Mutations in a nanobody designed against a Paenibacillus phospholipase

The starting design was a 121-residue nanobody modelled against a phospholipase from Paenibacillus, resting mainly through CDR3 and CDR1 on a patch of loops and adjoining helices. All structures and binding effects described here were computed, and none was measured. Residues are numbered sequentially along each chain, without an antibody numbering scheme.

Target sequence: MIVMEEKFALPSRSFNYLLALPDAHNQDSVEEWPLILFLHGINRRGDDISLIRDYGLCTRLQQENELPFLLLAPQCPGHSSWTDELEPIMLLLHDILERYNVDRKRVYLTGFSMGGHAAWYYAAHKPGLFAAVSPISGWFNPDQAELLKDVPIWAFHGDSDDVVPFERTHEMIEALKEHNPQVRFTPISGEGHRIMHHAYDQEEWIEWLLSHKHED

Starting nanobody: QVQLVESGGGLVQAGGSLRLSCAASGRTISTYDAGWFRQAPGKEREFVAVVSWNGGSTDYAHSVKGRFTISRDNAKNTVYLQMNSLKPEDTAVYYCAVGGFGALPSTYDYWGQGTQVTVSS

Predicted starting complex, target first:
């Protein structure tokens, strides 16, 4: 993987992001690659990119194995939330889609905690953008489940989570039963809030994401 | 479908006290974090206080620490804000919110209509 740590410039501010490219990626080629957008939890906000370097899905970049996708991991500004940063993150994502050989039909979204909520929220507010979404230890408004009717979802939550109660994901899964036939839920028995490794360390999770492609 | 109705606002002299109540209906809020936020004229909405879903933790804006106390009664499906030692700077519309996370108002799913608190000098 070729790993870049950069700033994305907006008219009055900037924020950090990490972009990882497969070594085989060539922007002058016709070969297109899938992309995963990863959204971190609240404690990794700020202007110090080292806070996300060894965190969540980014921990896989330290492995010898090549990843079969581009990884985009922005850093949420201090005092902000991913909810407030939706449009800036969409500008970043669009910029990456223009500069690199990404298959626009294979853009995926995942996040943890604050980022898990954002995975639900971004999928709901940007219908048709993500080919599949994996919220980890997140929450969302079950009364808005219809907004998620067309996106494959694989959610994870620890049943002993004392930060975000398990019931928040469970109520989303129940609400989605009437709207979305492509919902998968993996409860993690006996585990609390910090369960990203139960999703991100398993090859089935990567294979599941990559099996989804938008139809045109 | 959660409906939130705030009550207990009004006009009070500086140094006085008020107790706000937020009654939830439509669904139990026992698994939702609950918070109070406020908006003064010409200012952005700001965090006041939050209590976790299980009552295990609370947090307060620096400007209200030691004066305000958030609490919840899950049996009554209600959230409270006890406001003591009120100052003119506390004048605002106070909003109850549930279904979010911490001090981050944009993460909250459900909001009340607000109750006016006016503190005269």
């Amino acid at each position: 993987m070729i790993v870049m740590e950069e700033k994305f410039a907006l008219p009055s501010r900037s924020f950090n992001y990490l972009l990882a490219l497969p070594d085989a990626h060539n922007q002058d080629s016709v070969e297109e690659w899938p992309l995963i957008l990863f959204l971190h939890g609240i404690n990794r906000r700020g202007d110090d990119i080292s806070l996300i370097r060894d965190y969540g899905l980014c921990t896989r970049l330290q492995q010898e194995n090549e990843l079969p996708f581009l990884l985009l991991a922005p850093q949420c500004p201090g005092h902000s939330s991913w909810t407030d940063e939706l449009e800036p993150i969409m500008l970043l994502l669009h910029d990456i889609l223009e500069r690199y050989n990404v298959d626009r039909k294979r853009v995926y979204l995942t996040g943890f905690s604050m980022g898990g909520h954002a995975a639900w929220y971004y999928a709901a507010h940007k219908p048709g953008l993500f080919a599949a979404v994996s919220p980890i230890s997140g929450w969302f408004n079950p009364d808005q489940a219809e907004l998620l009717k067309d996106v494959p979802i694989w959610a994870f939550h620890g049943d002993s989570d004392d930060v975000v109660p398990f019931e928040r994901t469970h109520e989303m899964i129940e609400a989605l039963k009437e709207h979305n036939p492509q919902v998968r839920f993996t409860p993690i028995s006996g585990e609390g809030h910090r369960i990203m490794h139960h999703a991100y360390d398993q090859e089935e999770w990567i294979e599941w994401l990559l099996s989804h492609k938008h139809e045109d | 479908q959660v409906q939130l109705v705030e009550s207990g606002g009004g006009l009070v002299q500086a140094g006085g006290s008020l107790r706000l109540s937020c009654a939830a209906s439509g669904r139990t809020i026992s698994t939702y974090d609950a918070g109070w936020f406020r908006q003064a004229p010409g200012k952005e909405r700001e965090f006041v206080a939050v209590v976790s879903w299980n009552g295990g933790s609370t947090d307060y804006a620096h400007s209200v620490k030691g004066r305000f106390t958030i609490s919840r009664d899950n049996a009554k499906n209600t959230v409270y804000l006890q406001m003591n030692s009120l100052k003119p700077e506390d004048t605002a519309v106070y909003y109850c919110a549930v279904g979010g996370f911490g001090a981050l108002p944009s993460t909250y799913d459900y909001w009340g209509q607000g109750t006016q608190v006016t503190v005269s000098s």

In CDR3, Phe101 lay against the target's hydrophobic Ile42, Trp139, Val163 and Val164, while Thr107 met His117 and Trp139. The binder's Ser106 hydrogen-bonded to Ser81 and Asp84. Target Arg168 was engaged by the Tyr32 ring, the Gly99 backbone and a salt bridge from Asp109. In CDR1, Tyr32 also hydrogen-bonded to target Glu171, and Arg27 paired with target Asp143. Each step mutated the reference, meaning the best design up to that point.

The first step combined Gly99 to Phe with Asp109 to Ser and was predicted to be strongly deleterious. Neither new residue kept a steady contact, so target Arg168 lost both the Gly99 hydrogen bond and the salt bridge, although it gained bonds to the binder's Thr31. Other CDR3 contacts with target Ile42 and Ser81 also disappeared, suggesting that the loop had shifted.

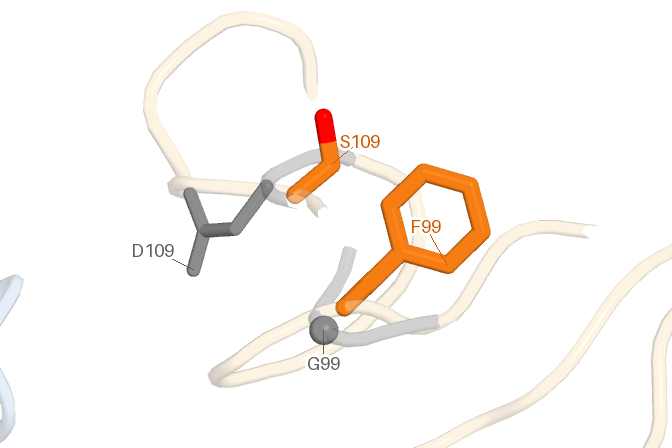
Gly99 to Phe and Asp109 to Ser, with the earlier binder overlaid on the new pose, old side chains in gray and new ones in orange; target residues, blue in close-ups, are too distant to appear here. The close-ups each come from a single predicted structure, whose polar contacts are dashed; the text follows the consensus of the predictions, so the two can differ.

Ser106 to His, in CDR3, was predicted to bind more weakly. Histidine still touched target Thr83 and bonded to Asp84, but the bond to Ser81 was gone. A small hydroxyl probably fitted between these polar partners better than a ring.

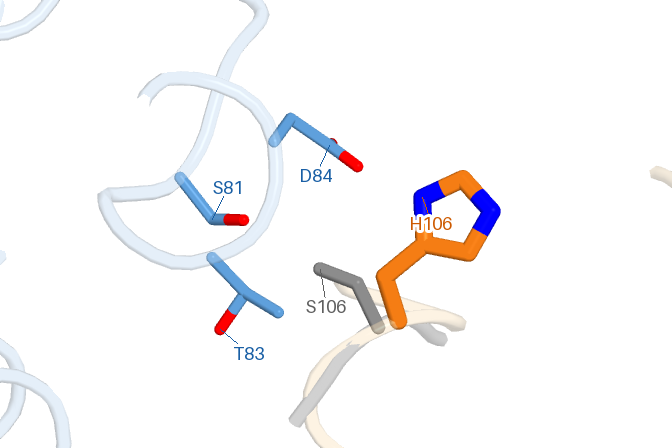
Ser106 to His beside target Ser81, Thr83 and Asp84.

Ala103 to Gly, also in CDR3, came out ahead in the prediction and was carried forward. Neither residue made a steady target contact, and the binder's Thr107 lost its packing against Trp139, so the contacts did not explain the gain. Glycine may have allowed a more favorable backbone turn.

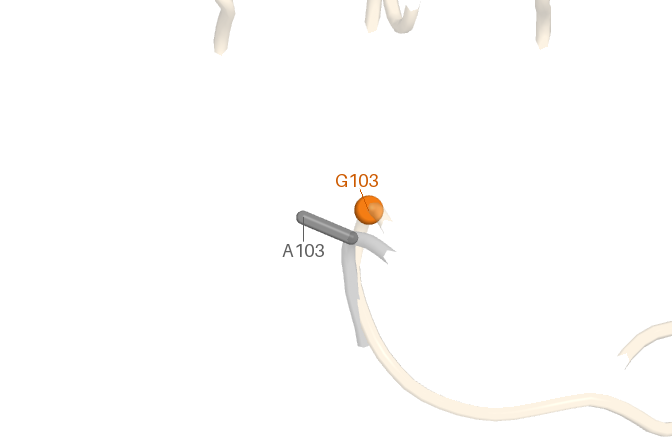
Ala103 to Gly, with no target residue near enough to be drawn.

Tyr32 to Ala, in CDR1, was far inferior by the score. Tyrosine had laid its ring against target Arg168 and hydrogen-bonded to Glu171, whereas alanine only grazed Arg168. The position appeared to need a side chain long enough to reach this helix.

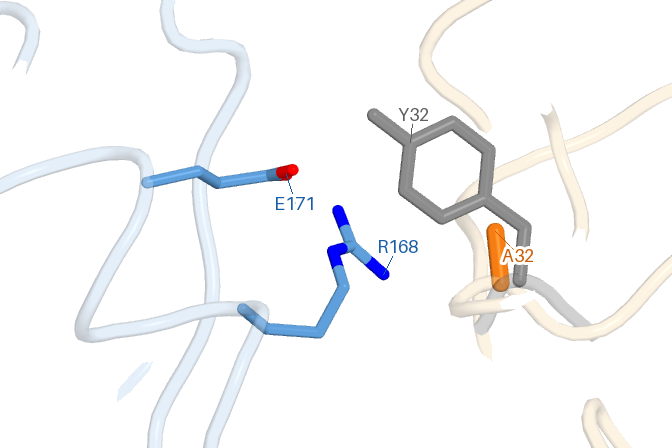
Tyr32 to Ala facing target Arg168 and Glu171.

Phe101 to Leu together with Thr107 to Gln came out behind in the prediction. Leucine retained target Trp139 but no longer reached Ile42 or Val163. Glutamine exchanged the contact with target His117 for contacts with Ser81 and Trp139 and a hydrogen bond to Thr83. Reduced hydrophobic coverage was a plausible cause, but the two CDR3 mutations were not tested apart.

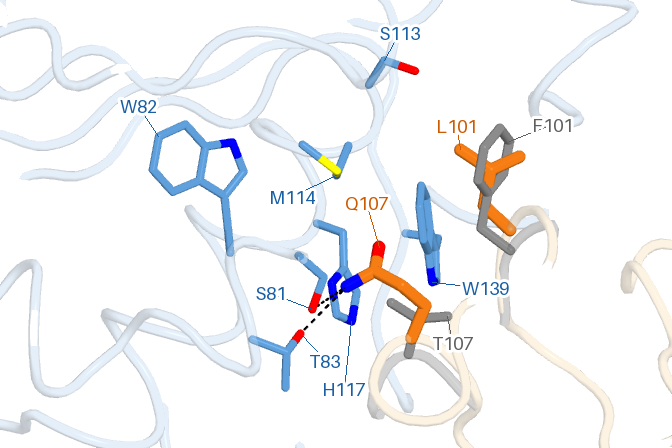
Phe101 to Leu and Thr107 to Gln among target residues including Ser81, Thr83, His117 and Trp139.

With Arg27 to Asn, in CDR1, the nanobody was predicted to bind much more weakly. The salt bridge to target Asp143 vanished and asparagine found no lasting partner, presumably because it lacked both the reach and the positive charge of arginine.

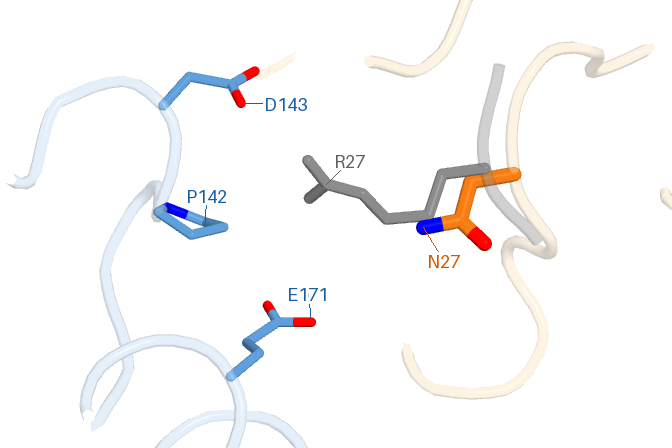
Arg27 to Asn near target Pro142, Asp143 and Glu171.

Pro105 to Met, in CDR3, was predicted to be beneficial and joined Gly103 in the reference. Position 105 had no steady target contact before or after, but the binder's Phe101 regained Val164 and its Thr107 regained Trp139. Removing the rigid proline may have let these neighbors settle more closely.

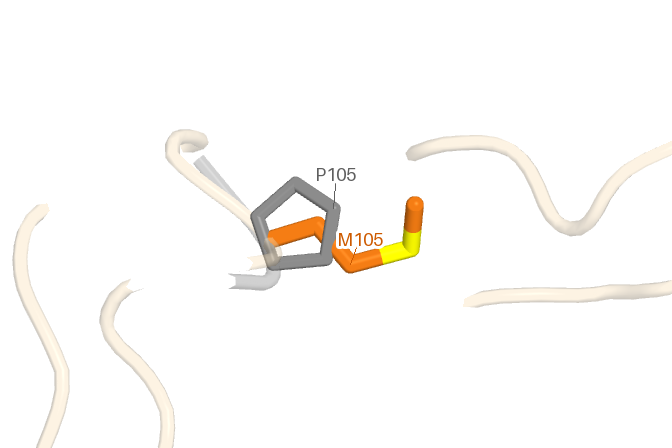
Pro105 to Met, with no target residue within drawing range.

Gly56 to Val, in CDR2, combined with Asp109 to Tyr, in CDR3, was superior by the score, and both were kept. In the preceding reference, Asp109 had only rested against target Asn141, without its original salt bridge. Tyrosine spread across Phe140, Asn141 and Pro142 and hydrogen-bonded to the Phe140 backbone and to Arg168. Val56 made no steady contact, which made tyrosine the likelier contributor, although this step could not separate them.

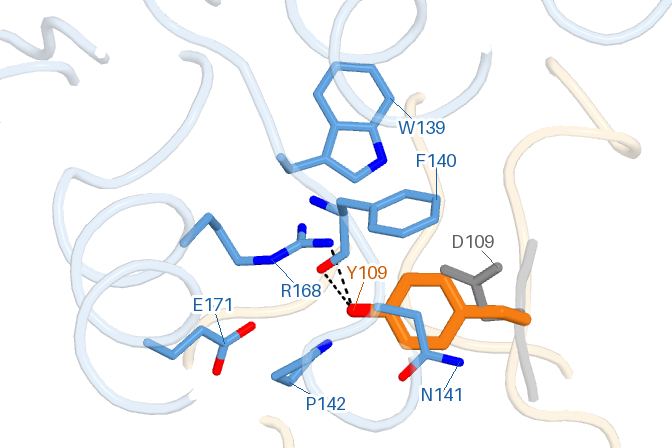
Asp109 to Tyr alongside target Trp139 through Pro142, Arg168 and Glu171.

Arg27 to Asn, now paired with Ser106 to Asp, was predicted to be deleterious. Arg27 had by then been bridging to target Glu171, and asparagine again made no steady contact. Asp106 bonded to target Ser81 and the Asp84 backbone, but placed its negative charge near that of Asp84. The lost attraction, the added repulsion or both could have been responsible.

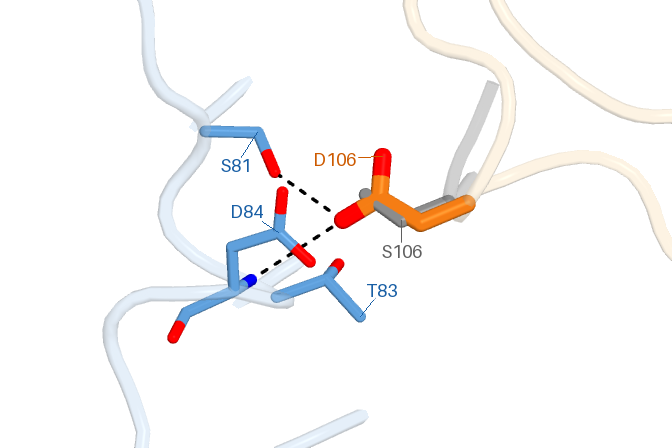
Ser106 to Asp next to target Ser81, Thr83 and Asp84.

Tyr109 to Arg came out far behind in the prediction. The variant could not be placed on the target with confidence, so its contacts could not be read. Losing the ring's packing along the target's Phe140 loop and bringing a positive charge toward its Arg168 were possible reasons.

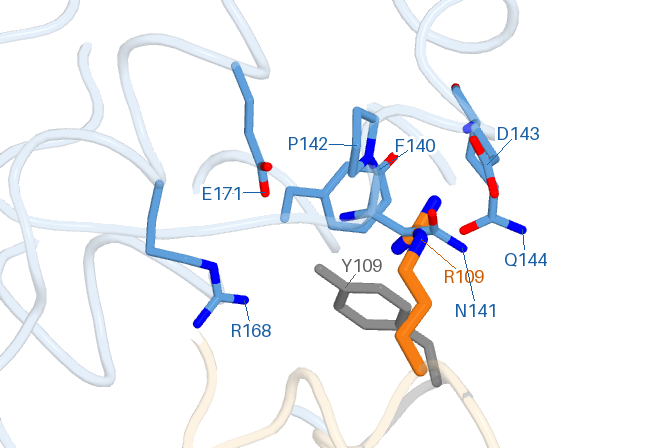
Tyr109 to Arg, overlaid on the earlier design's pose, with target Phe140 through Gln144, Arg168 and Glu171.

Gly99 to Leu with Phe101 to Val was predicted to bind much more weakly. Leucine touched target Arg168 but lacked the backbone hydrogen bonds that glycine had made to Trp139 and Arg168. Valine kept only Trp139 from the target's hydrophobic cluster, and the binder's Tyr109 lost its bond to Phe140. This resembled the earlier steps that enlarged residue 99 or shrank residue 101, though neither position was ever mutated alone.

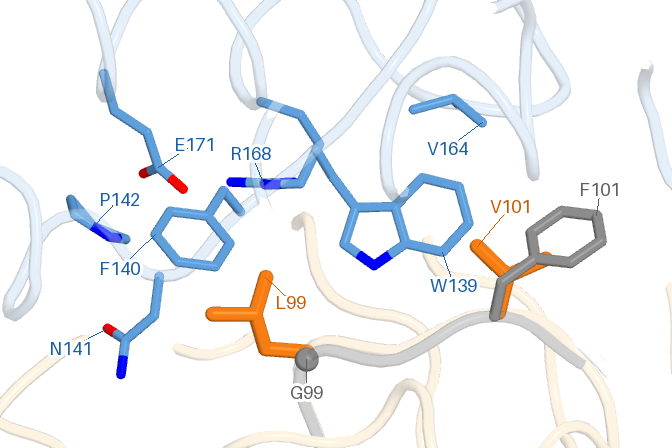
Gly99 to Leu and Phe101 to Val with target residues including Trp139, Phe140, Val164 and Arg168.

Thr107 to Ile was far inferior by the score. Isoleucine met the same target residues, His117 and Trp139, but its CDR3 neighbors Phe101, Leu104 and Ser106 lost contact with Val164, Ser81 and Thr83, respectively. The larger, nonpolar side chain may have disturbed the seating of the whole loop.

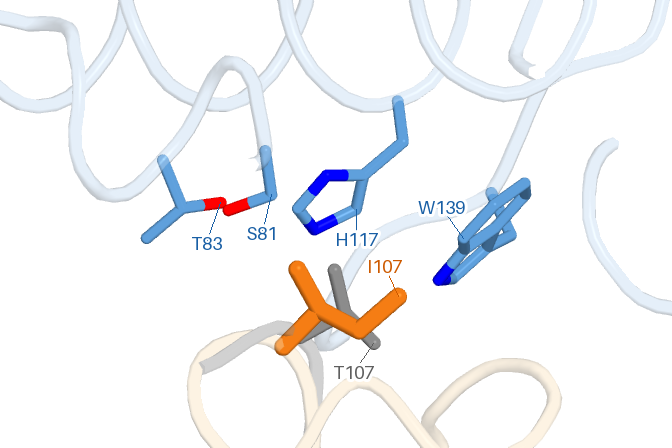
Thr107 to Ile amid target Ser81, Thr83, His117 and Trp139.

Tyr32 to Gly was predicted to be strongly deleterious. Glycine hardly reached target Arg168 and lost Glu171 entirely. The binder's Gly99 and Tyr109 also lost hydrogen bonds, and new contacts elsewhere apparently did not compensate. As with alanine, the absence of the tyrosine side chain was the likely cause.

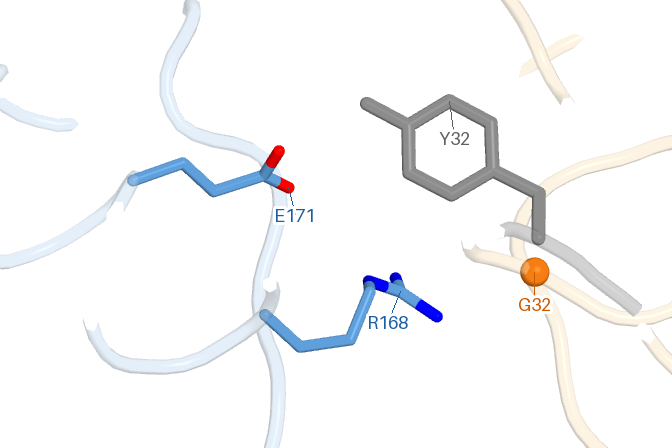
Tyr32 to Gly opposite target Arg168 and Glu171.

Tyr109 to Thr came out far behind in the prediction. Threonine touched only target Asn141, giving up Phe140, Pro142 and Arg168, and the binder's Gly99 lost its bond to Trp139. Because Val56 remained in place, this supported a contribution from the tyrosine itself.

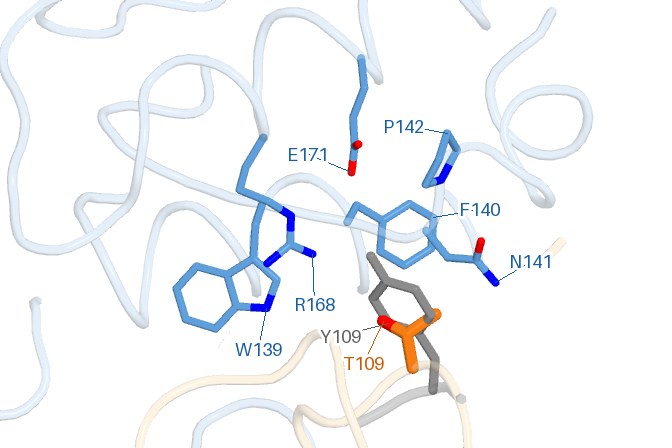
Tyr109 to Thr beside target Trp139 through Pro142, Arg168 and Glu171.

Gly102 to Arg, in CDR3, was predicted to be about neutral and was not retained. Glycine had no steady contact and arginine merely brushed target Val163, suggesting room for a side chain but little for it to gain.

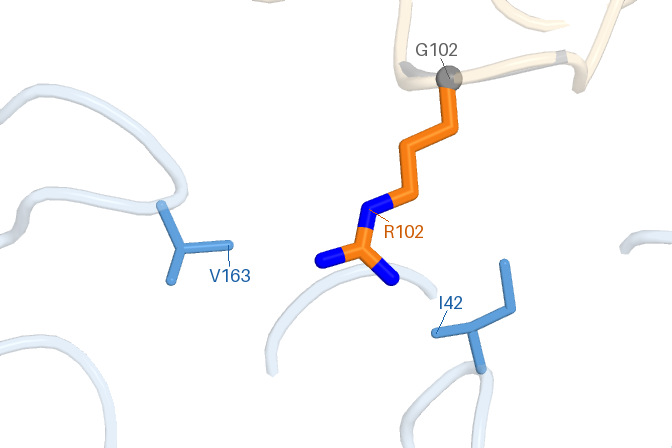
Gly102 to Arg near target Ile42 and Val163.

The best design overall carried Gly56 to Val, Ala103 to Gly, Pro105 to Met and Asp109 to Tyr. It was far superior to the starting design by the score, and its interface was predicted with confidence.

Final nanobody: QVQLVESGGGLVQAGGSLRLSCAASGRTISTYDAGWFRQAPGKEREFVAVVSWNGVSTDYAHSVKGRFTISRDNAKNTVYLQMNSLKPEDTAVYYCAVGGFGGLMSTYYYWGQGTQVTVSS

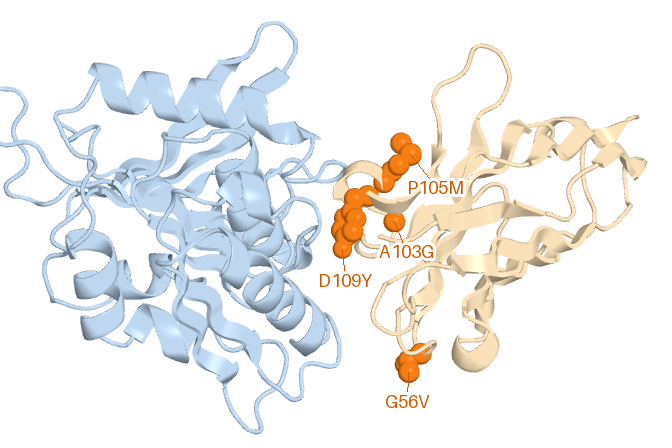
The final complex, with the target in pale blue, the binder in pale orange and side chains that differ from the start as orange spheres.

Against this target, the predictions favored an interface carried by aromatic binder residues: Tyr32 against Arg168 and Glu171, Tyr109 along Phe140 to Pro142, and, on the evidence of paired mutations, Phe101 over Ile42, Trp139, Val163 and Val164. They also favored a long, positive side chain at binder position 27 for target Asp143 or Glu171, and small hydroxyl-bearing residues at 106 and 107. Glycine at 99 appeared to suit backbone bonding to the target, while Gly103 and Met105 helped without steady contacts, possibly through loop shape. The computed results argued against shortening Tyr32, replacing Tyr109 with a small or positive residue, removing the charge at 27, or adding bulk at 106 or 107. Less certainly, they disfavored a large residue at 99, a smaller one at 101, and an acid at 106 beside the target's Asp84.